Fitting a nanobody to an ABM domain-containing protein

This site posed a problem of mixed chemistry. Along a helical face of the target, an ABM domain-containing protein, leucines and isoleucines lay among glutamates, a histidine and an asparagine, with a lysine on a nearby strand. A binder had to cover the hydrophobic groups without cutting the polar ones off from hydrogen-bonding partners. All structures and binding effects here were computed, and none has been tested by experiment.

Target sequence: MIKVVAKHFMKVDRIHEFLERANELIEASLKEEGCISYGLYKDLNDSEVVTMIEEWKDMAALDNHKASEHFKRIVPSLNEFYEREGEINVYREI

Starting nanobody: QVQLVESGGGLVQAGGSLRLSCAASESISSIYAMGWFRQAPGPEREFVATIFIIDGSTYYRNSVKGRFTISRDNAKNTVYLQMNNMKPEDTAVYYCAALRPARSRKSGPSSYWGQGTQVTVSS

The two are predicted to dock like this:
Amino acid sequence: MIKVVAKHFMKVDRIHEFLERANELIEASLKEEGCISYGLYKDLNDSEVVTMIEEWKDMAALDNHKASEHFKRIVPSLNEFYEREGEINVYREI
Amino acid sequence: QVQLVESGGGLVQAGGSLRLSCAASESISSIYAMGWFRQAPGPEREFVATIFIIDGSTYYRNSVKGRFTISRDNAKNTVYLQMNNMKPEDTAVYYCAALRPARSRKSGPSSYWGQGTQVTVSS
């Protein structure tokens, strides 16, 4: 199982629009064969921060996700909502 | 399916106040965020305010900070926009919007809009 934690720093006056676009990504991603979970989380201590937390069966499933139509269309379109560059970390359960 | 109904629009003098209401057809505890957008004559709809239902945190367009307050009443499945010290540039159709998580327990679309309510601020 592969876990992805993608932390984003939001333009606070664009956060509702971001959530709308991100929901489209989540819906499409949850239909992928190797997607175990895909969800957006609000940081309860930092109002600028939302984090995508994903679980994939294996690296092949994650690679297929990155190659998908919905990823290639939606993920670049989300950049306008970020105040600054975030962090993406990929983990394997040990 | 969530239906959203706005009310409370109308005509107000500059410097005056109005309160908009947005009633949801279902419990708002399953809705992740609710907010207000507005559209003046022209091509662009603009963000006004949003409240996250889980923690009550609020976000505002800079031009309305300190004048507008978004709030919720979970028992009435309703979100409010209190608009104080209103200005002619606040004149617009105000739309309620709601977002359900893609992984919500309820099926249906993740984004919902009301029909809009006209707000007019005369100078």
């Amino acid at each position: 199982m592969i876990k992805v934690v993608a932390k984003h720093f939001m333009k606070v006056d664009r956060i509702h629009e971001f959530l709308e676009r991100a929901n489209e990504l989540i819906e499409a991603s949850l239909k992928e064969e190797g997607c175990i979970s895909y969800g957006l989380y609000k940081d309860l201590n930092d109002s600028e921060v939302v984090t995508m937390i994903e679980e994939w069966k294996d690296m092949a499933a994650l690679d297929n996700h990155k190659a998908s139509e919905h990823f290639k269309r939606i993920v670049p379109s989300l950049n306008e909502f970020y105040e600054r560059e975030g962090e993406i970390n990929v983990y394997r359960e040990i | 399916q969530v239906q959203l109904v706005e009310s409370g629009g109308g005509l107000v003098q500059a410097g005056g106040s109005l309160r908009l209401s947005c009633a949801a057809s279902e419990s708002i505890s399953s809705i992740y965020a609710m907010g207000w957008f507005r559209q003046a004559p022209g091509p662009e709809r603009e963000f006004v305010a949003t409240i996250f239902i889980i923690d009550g945190s609020t976000y505002y367009r800079n031009s309305v900070k300190g004048r507008f307050t978004i709030s919720r009443d979970n028992a009435k499945n309703t979100v409010y926009l209190q608009m104080n010290n209103m200005k002619p540039e606040d004149t617009a159709v105000y739309y309620c919007a709601a977002l359900r998580p893609a992984r919500s327990r309820k099926s249906g679309p993740s984004s919902y809009w009301g029909q809009g309510t006209q707000v007019t601020v005369s100078s």

Residues are numbered sequentially along each chain, not by an antibody scheme. Every swap was made in the nanobody, mostly in its binding loops, CDR1 to CDR3. Each design was built on the current lead and compared with it, beginning with the starting sequence.

1. Ile54→Gly + Ala102→Val scored above the starting nanobody. In CDR3, Ala102 had touched the target's Ile26, whereas valine also reached Asn23 and Glu27, plausibly because its branched side chain covered more of the helix. Position 54 in CDR2 made no lasting contact as either residue, but its share of the gain could not be separated. Both swaps were carried forward in the current lead.

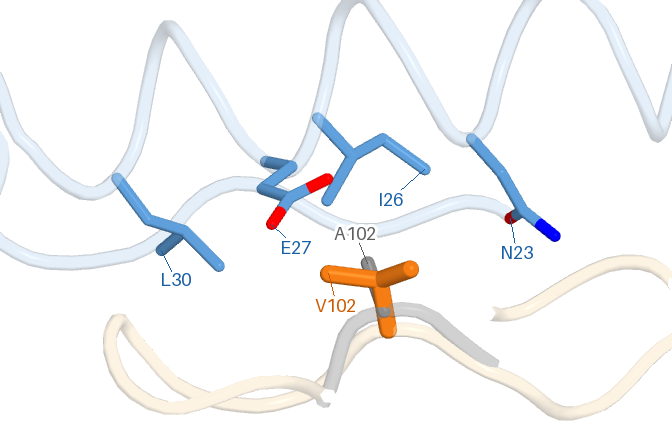
Ala102→Val beside target Asn23, Ile26, Glu27 and Leu30, with the old side chain gray, the new one orange and the target's residues blue. Here and below, any dashes link polar atoms that lie close in one sampled model; a bond that most other predictions lack is treated as absent in the text.

2. Tyr59→Arg + Ser104→Gly was predicted to destabilize the complex severely, and no reliable binding arrangement emerged. Tyr59 in CDR2 had lain against the target's Val12, Ile15, Lys42 and Ser47, hydrogen-bonding to the Ser47 backbone, while Ser104 in CDR3 only grazed target Leu30. Trading an aromatic ring for a positive charge near a lysine was the likelier cause, though glycine could also have loosened CDR3.

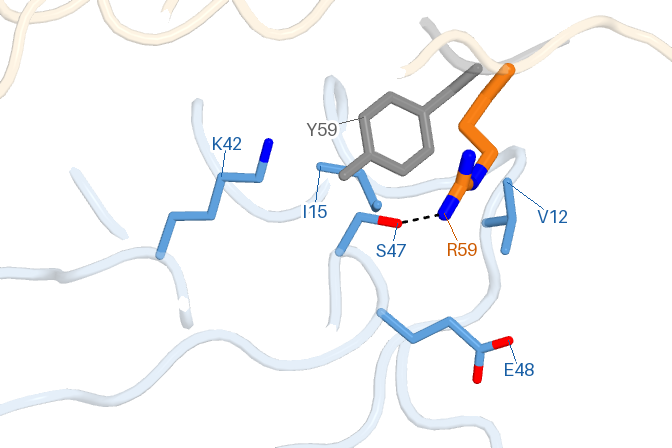
Tyr59→Arg with target Val12, Ile15, Lys42, Ser47 and Glu48.

3. Leu99→Phe + Val102→Ser greatly underperformed the current lead in silico. Both CDR3 residues had rested on the target helix, Leu99 against His16, Leu19 and Glu20, and Val102 against Asn23, Ile26 and Glu27. The variant could not be placed with confidence. Phenylalanine may have been the wrong shape, serine too small and polar, or both.

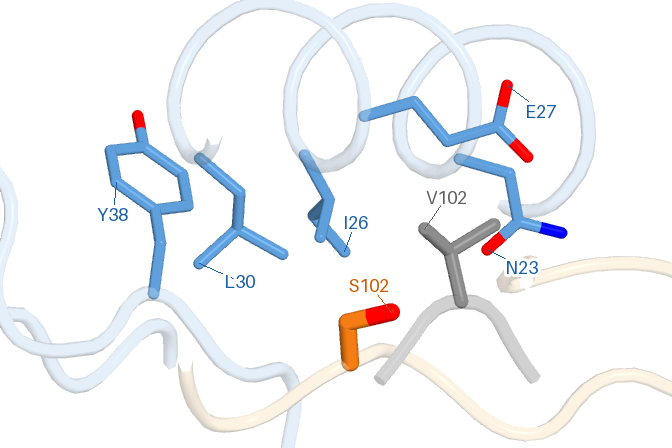
Val102→Ser with target Asn23, Ile26, Glu27, Leu30 and Tyr38.

4. With Ala97→His + Ser111→Tyr, both in CDR3, the modelled interface deteriorated sharply. Ala97 had scarcely reached the target's His16, whereas histidine hydrogen-bonded to it and pressed against both His16 and Glu20. Tyr111 still touched target Glu20 but lacked the hydrogen bond that serine had made. That loss, or crowding by two larger side chains, may have outweighed the new contacts.

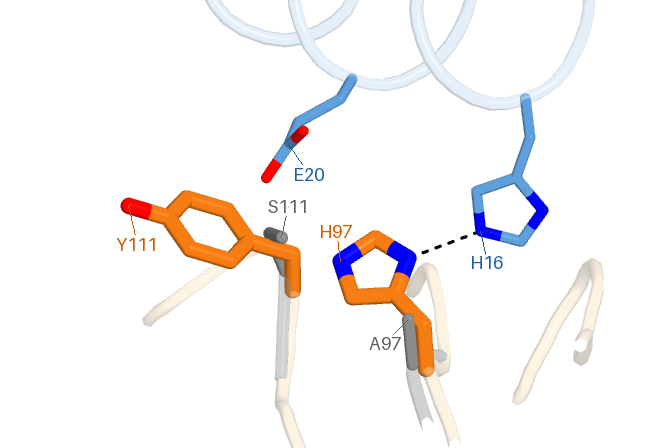
Ala97→His and Ser111→Tyr with target His16 and Glu20.

5. Ser110→Gly made the modelled interaction weaker. This CDR3 serine had rested against the target's Asn23, and glycine replaced that contact with a backbone hydrogen bond to the same residue. The contacts alone did not explain the decline, although glycine's flexibility can make a loop costlier to hold in place.

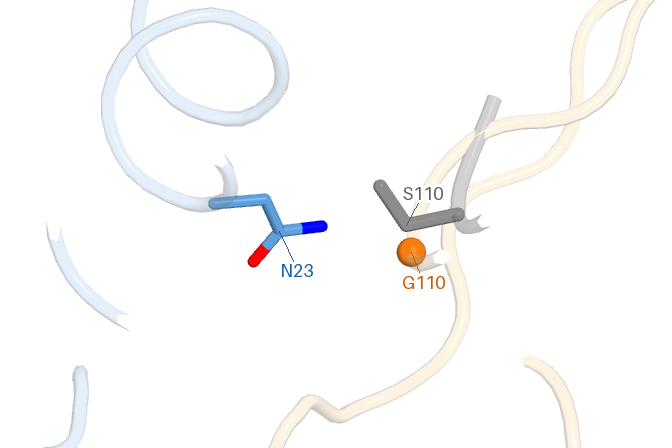
Ser110→Gly beside target Asn23.

6. Leu99→Asn + Arg105→Lys scored far below the current lead and gave no dependable model of the complex. Asparagine put a polar amide where leucine had covered the target's His16, Leu19 and Glu20. Farther along CDR3, Arg105 had leaned on target Leu30 and Lys31. Since lysine preserved its charge and much of its length, suspicion fell mainly on position 99.

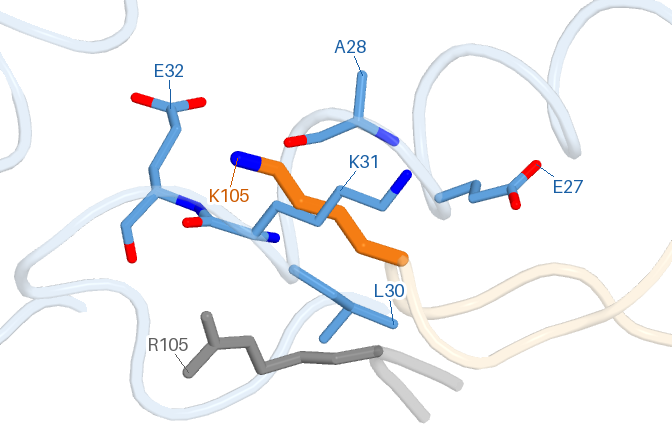
Arg105→Lys, with the variant laid onto the earlier design's pose, near target Glu27, Leu30, Lys31 and Glu32.

7. The modelled interaction became much weaker with Gly35→Val + Phe52→Val, and the nanobody's placement was uncertain. Phe52 in CDR2 had spanned the target's Ile15, Leu19 and Lys42, a reach that valine probably could not match. Gly35 in CDR1 had just brushed target His16, so a branched side chain there might also have caused crowding.

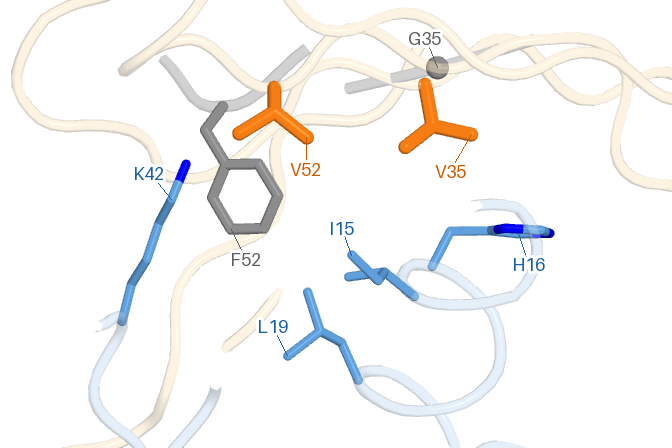
Phe52→Val and Gly35→Val with target Ile15, His16, Leu19 and Lys42.

8. Pro101→Leu underperformed the current lead in silico. This CDR3 proline had no persistent contact with the target, and leucine only skimmed Asn23. Elsewhere, the nanobody's Tyr59 lost its packing against target Lys42. In this sequence, the marginal new contact may not have repaid that loss or the removal of proline's backbone restraint.

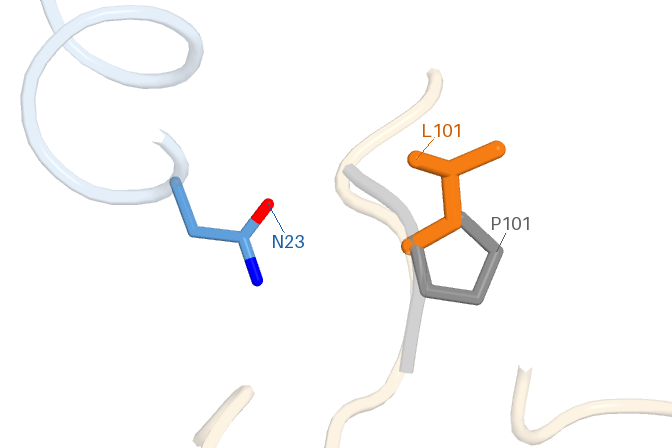
Pro101→Leu beside target Asn23.

9. Ser29→Leu left the modelled interface about as good as before. Neither residue at this CDR1 position stayed in contact with the target, so the added hydrophobic surface apparently had nothing to cover. The swap was not kept.

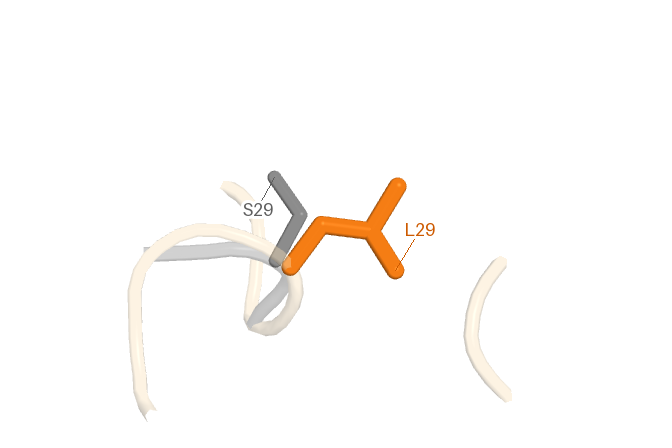
Ser29→Leu, with no target residue close enough to be drawn.

10. Arg105→Val scored about level with the current lead. Valine packed against the target's Leu30 and Lys31 just as arginine had, which suggested that nonpolar contact sufficed and the positive charge was dispensable. This strengthened the case against Leu99→Asn in design 6. Arginine stayed in the lead.

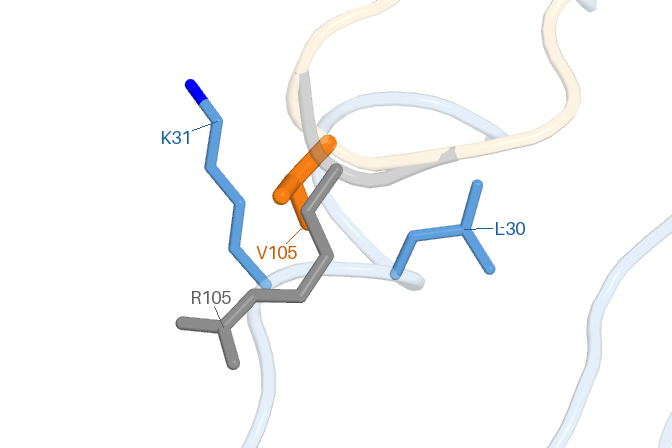
Arg105→Val with target Leu30 and Lys31.

11. For Tyr59→Val + Ser111→Arg, the prediction was a strongly destabilized complex, with no trustworthy orientation. Valine lacked both the ring that had covered the target's Val12 and Ile15 and the hydroxyl suited to the Ser47 backbone. Arginine might in principle have paired with target Glu20, but it was far longer than the serine that had bonded there. Either swap could have been responsible.

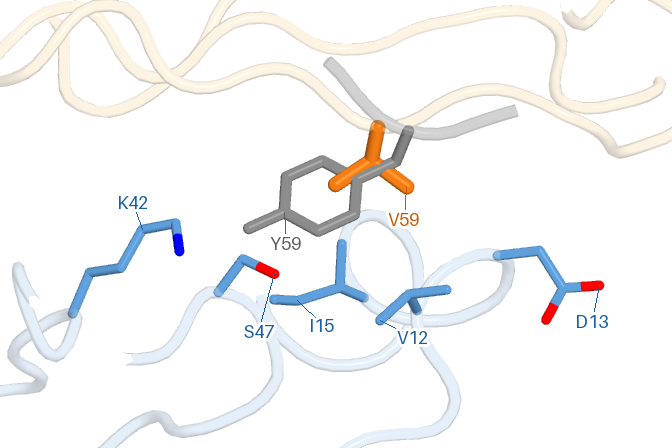
Tyr59→Val with target Val12, Asp13, Ile15, Lys42 and Ser47.

12. Thr50→Glu + Leu99→Asn scored far below the current lead, and modelling found no convincing complex. Thr50 in CDR2 had packed against and hydrogen-bonded to the target's His16, which Leu99 also touched. Both neighbours of that histidine were thus altered at once, one gaining length and charge and the other losing hydrophobicity. Because Asn99 had already accompanied a large decline, little could be concluded about glutamate itself.

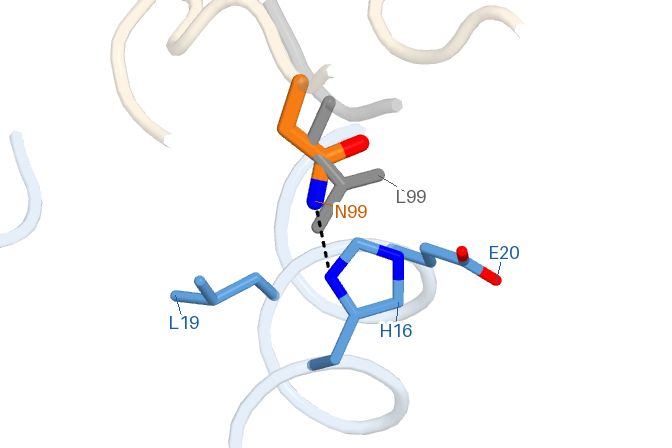
Leu99→Asn with target His16, Leu19 and Glu20.

13. Tyr32→Asp + Ser111→Asp weakened the modelled interaction drastically, leaving the binding geometry unresolved. Tyr32 in CDR1 had covered the target's Leu19, a poor partner for a carboxylate. At position 111, aspartate replaced a hydrogen-bond donor with a negative charge that would be expected to repel target Glu20. Both mismatches were plausible, and neither was tested alone.

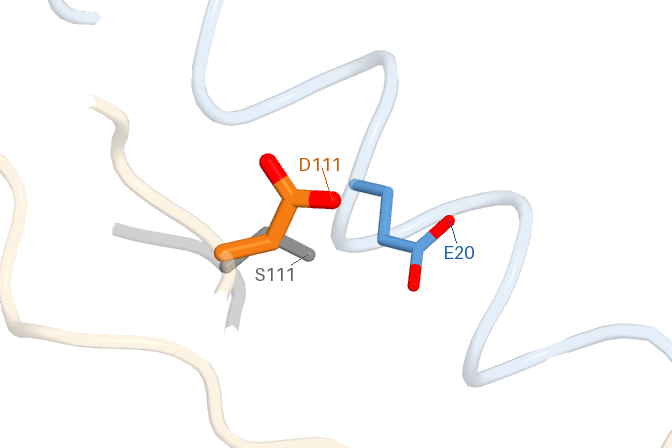
Ser111→Asp beside target Glu20.

14. The modelled interface deteriorated greatly under Tyr59→Trp + Ala97→Leu. Leu97 gained packing against the target's His16, but the nanobody shifted, and Trp59 retained only target Val12 among tyrosine's partners. The hydrogen bonds from nanobody Thr50 to target His16 and from nanobody Ser57 to target Lys42 disappeared, as did the contact of framework Phe37 with target Glu17. Extra bulk at one or both positions probably displaced the binder.

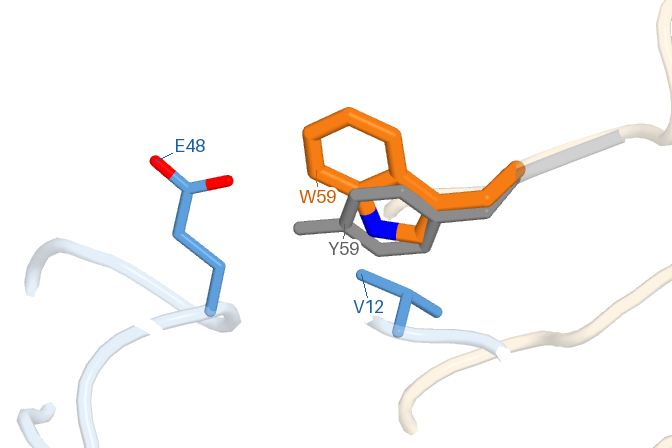
Tyr59→Trp, with the old binder laid onto the new pose, near target Val12 and Glu48.

15. Phe52→Met + Tyr59→Lys underperformed by a wide margin in silico and yielded no credible docked structure. These CDR2 rings had both contacted the target's Ile15 and Lys42. Flexible chains probably could not reproduce their broad, flat surfaces, and lysine also brought a like charge toward Lys42.

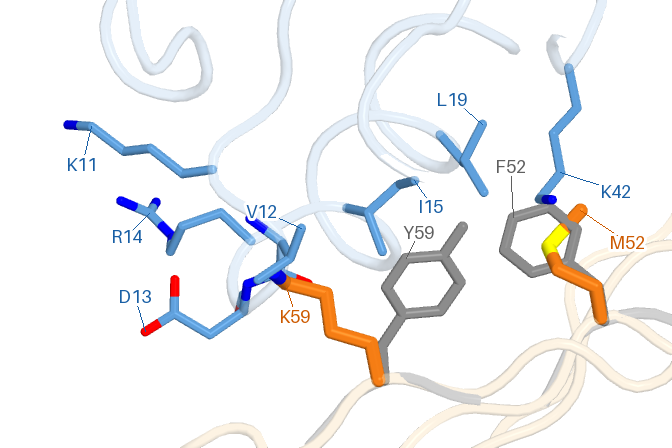
Tyr59→Lys and Phe52→Met, with the variant laid onto the earlier design's pose, near target Val12, Ile15, Leu19 and Lys42.

16. Ala33→Val was predicted to stabilize the complex. Alanine at this CDR1 position had made only glancing contact with the target's His16, whereas valine packed against Leu19. The nanobody's Ser110 lost its packing on target Asn23, but covering more of a hydrophobic side chain apparently mattered more. As the only swap, Val33 could be credited with the gain, and this design became the current lead.

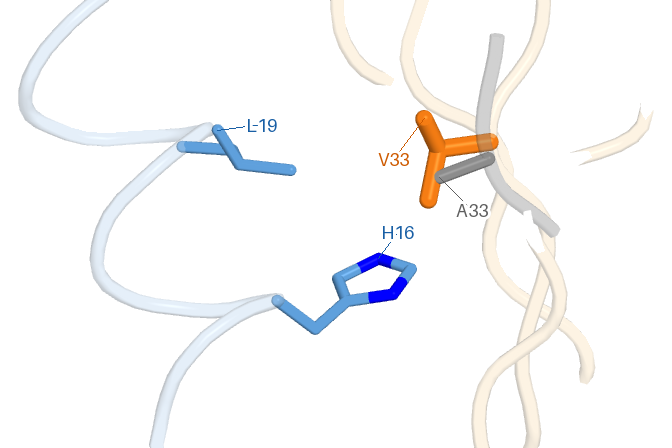
Ala33→Val with target His16 and Leu19.

17. Pro101→Leu + Ser110→Gly outperformed the current lead in silico. Both positions stayed in faint contact with the target's Asn23, and Leu101 also grazed Leu19. The clearer gain was at the nanobody's Pro109, which now packed on target Asn23 and Glu27, while its Phe37 and Thr50 lost packing on target Glu17 and His16, respectively. CDR3 may have settled differently against the helix. Each swap alone had scored below the earlier lead, so the benefit could have depended on their pairing, on Val33, or on both. The pair was carried forward.

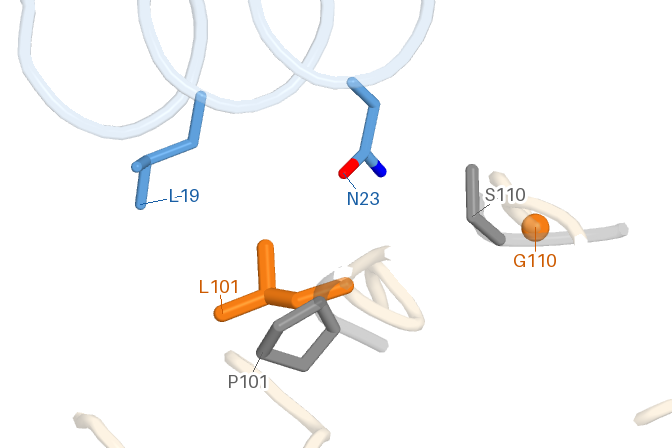
Pro101→Leu and Ser110→Gly with target Leu19 and Asn23.

18. Phe52→Ser made the modelled interaction far weaker. Serine formed a hydrogen bond to the target's Lys42 but gave up the ring's packing on Ile15, Leu19 and Lys42. Elsewhere, the nanobody's Tyr32 gained contact with target Leu19, and its Val102 lost packing on target Asn23. This single swap suggested that a hydrogen bond could not replace broad nonpolar coverage, consistent with the declines in designs carrying valine or methionine here.

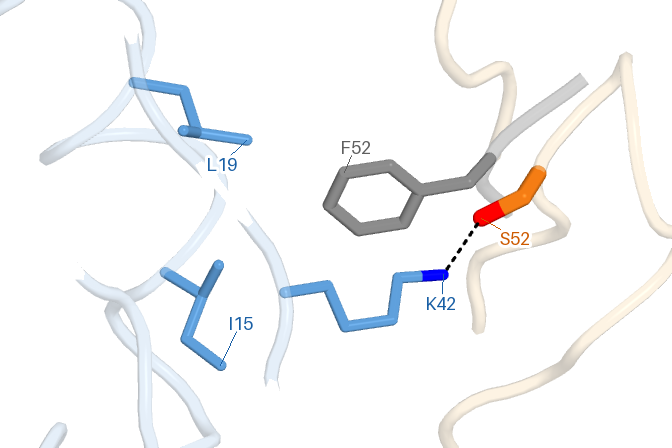
Phe52→Ser with target Ile15, Leu19 and Lys42.

Design 17 was the best overall, combining Ala33→Val, Ile54→Gly, Pro101→Leu, Ala102→Val and Ser110→Gly. It scored far above the starting nanobody, and its interface was predicted with confidence.

Final nanobody: QVQLVESGGGLVQAGGSLRLSCAASESISSIYVMGWFRQAPGPEREFVATIFIGDGSTYYRNSVKGRFTISRDNAKNTVYLQMNNMKPEDTAVYYCAALRLVRSRKSGPGSYWGQGTQVTVSS

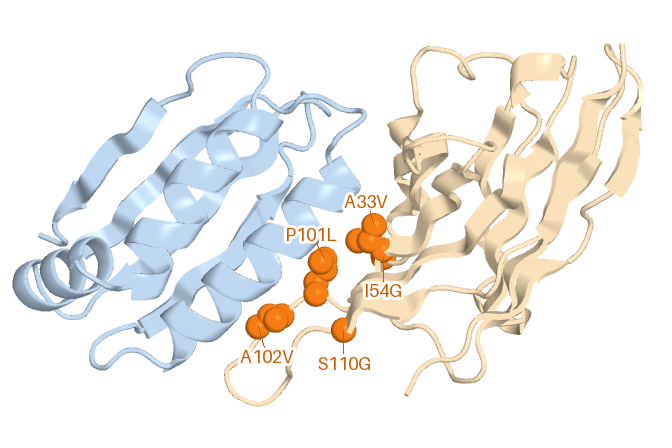
The whole final complex, with the target pale blue, the binder pale orange and the side chains that differ from the start as orange spheres.

The predictions favored a hydrophobic core over the target's Val12, Ile15 and Leu19, supplied by the nanobody's Val33, Phe52, Tyr59 and Leu99. Single swaps supported valine over alanine at position 33 and phenylalanine over serine at 52. The preferences for tyrosine at 59, which also bonded to the target's Ser47 backbone, and leucine at 99 rested on paired swaps. Farther along the helix, the nanobody's Val102 and Pro109 covered target Asn23 and Glu27, with Val102 also reaching Ile26. Position 105, over target Leu30, accepted arginine or valine.

Around this core, the models favored compact polar partners: the nanobody's Thr50 for target His16, Ser111 for Glu20, and Asp55 and Ser57 for Lys42, with Asp55 forming a salt bridge. The CDR3 backbone at positions 100 and 102 hydrogen-bonded to target Asn23, and framework Phe37 and Phe47 covered target His16 and Asp13.

The predictions argued against losing the rings at nanobody positions 52 and 59 or putting polar groups on the hydrophobic patch. More tentatively, they disfavored bulk at 97, tryptophan at 59, and large or charged side chains at 111. They favored modest hydrophobic growth where a target side chain lay within reach, with CDR3 swaps judged together in the sequence that would carry them.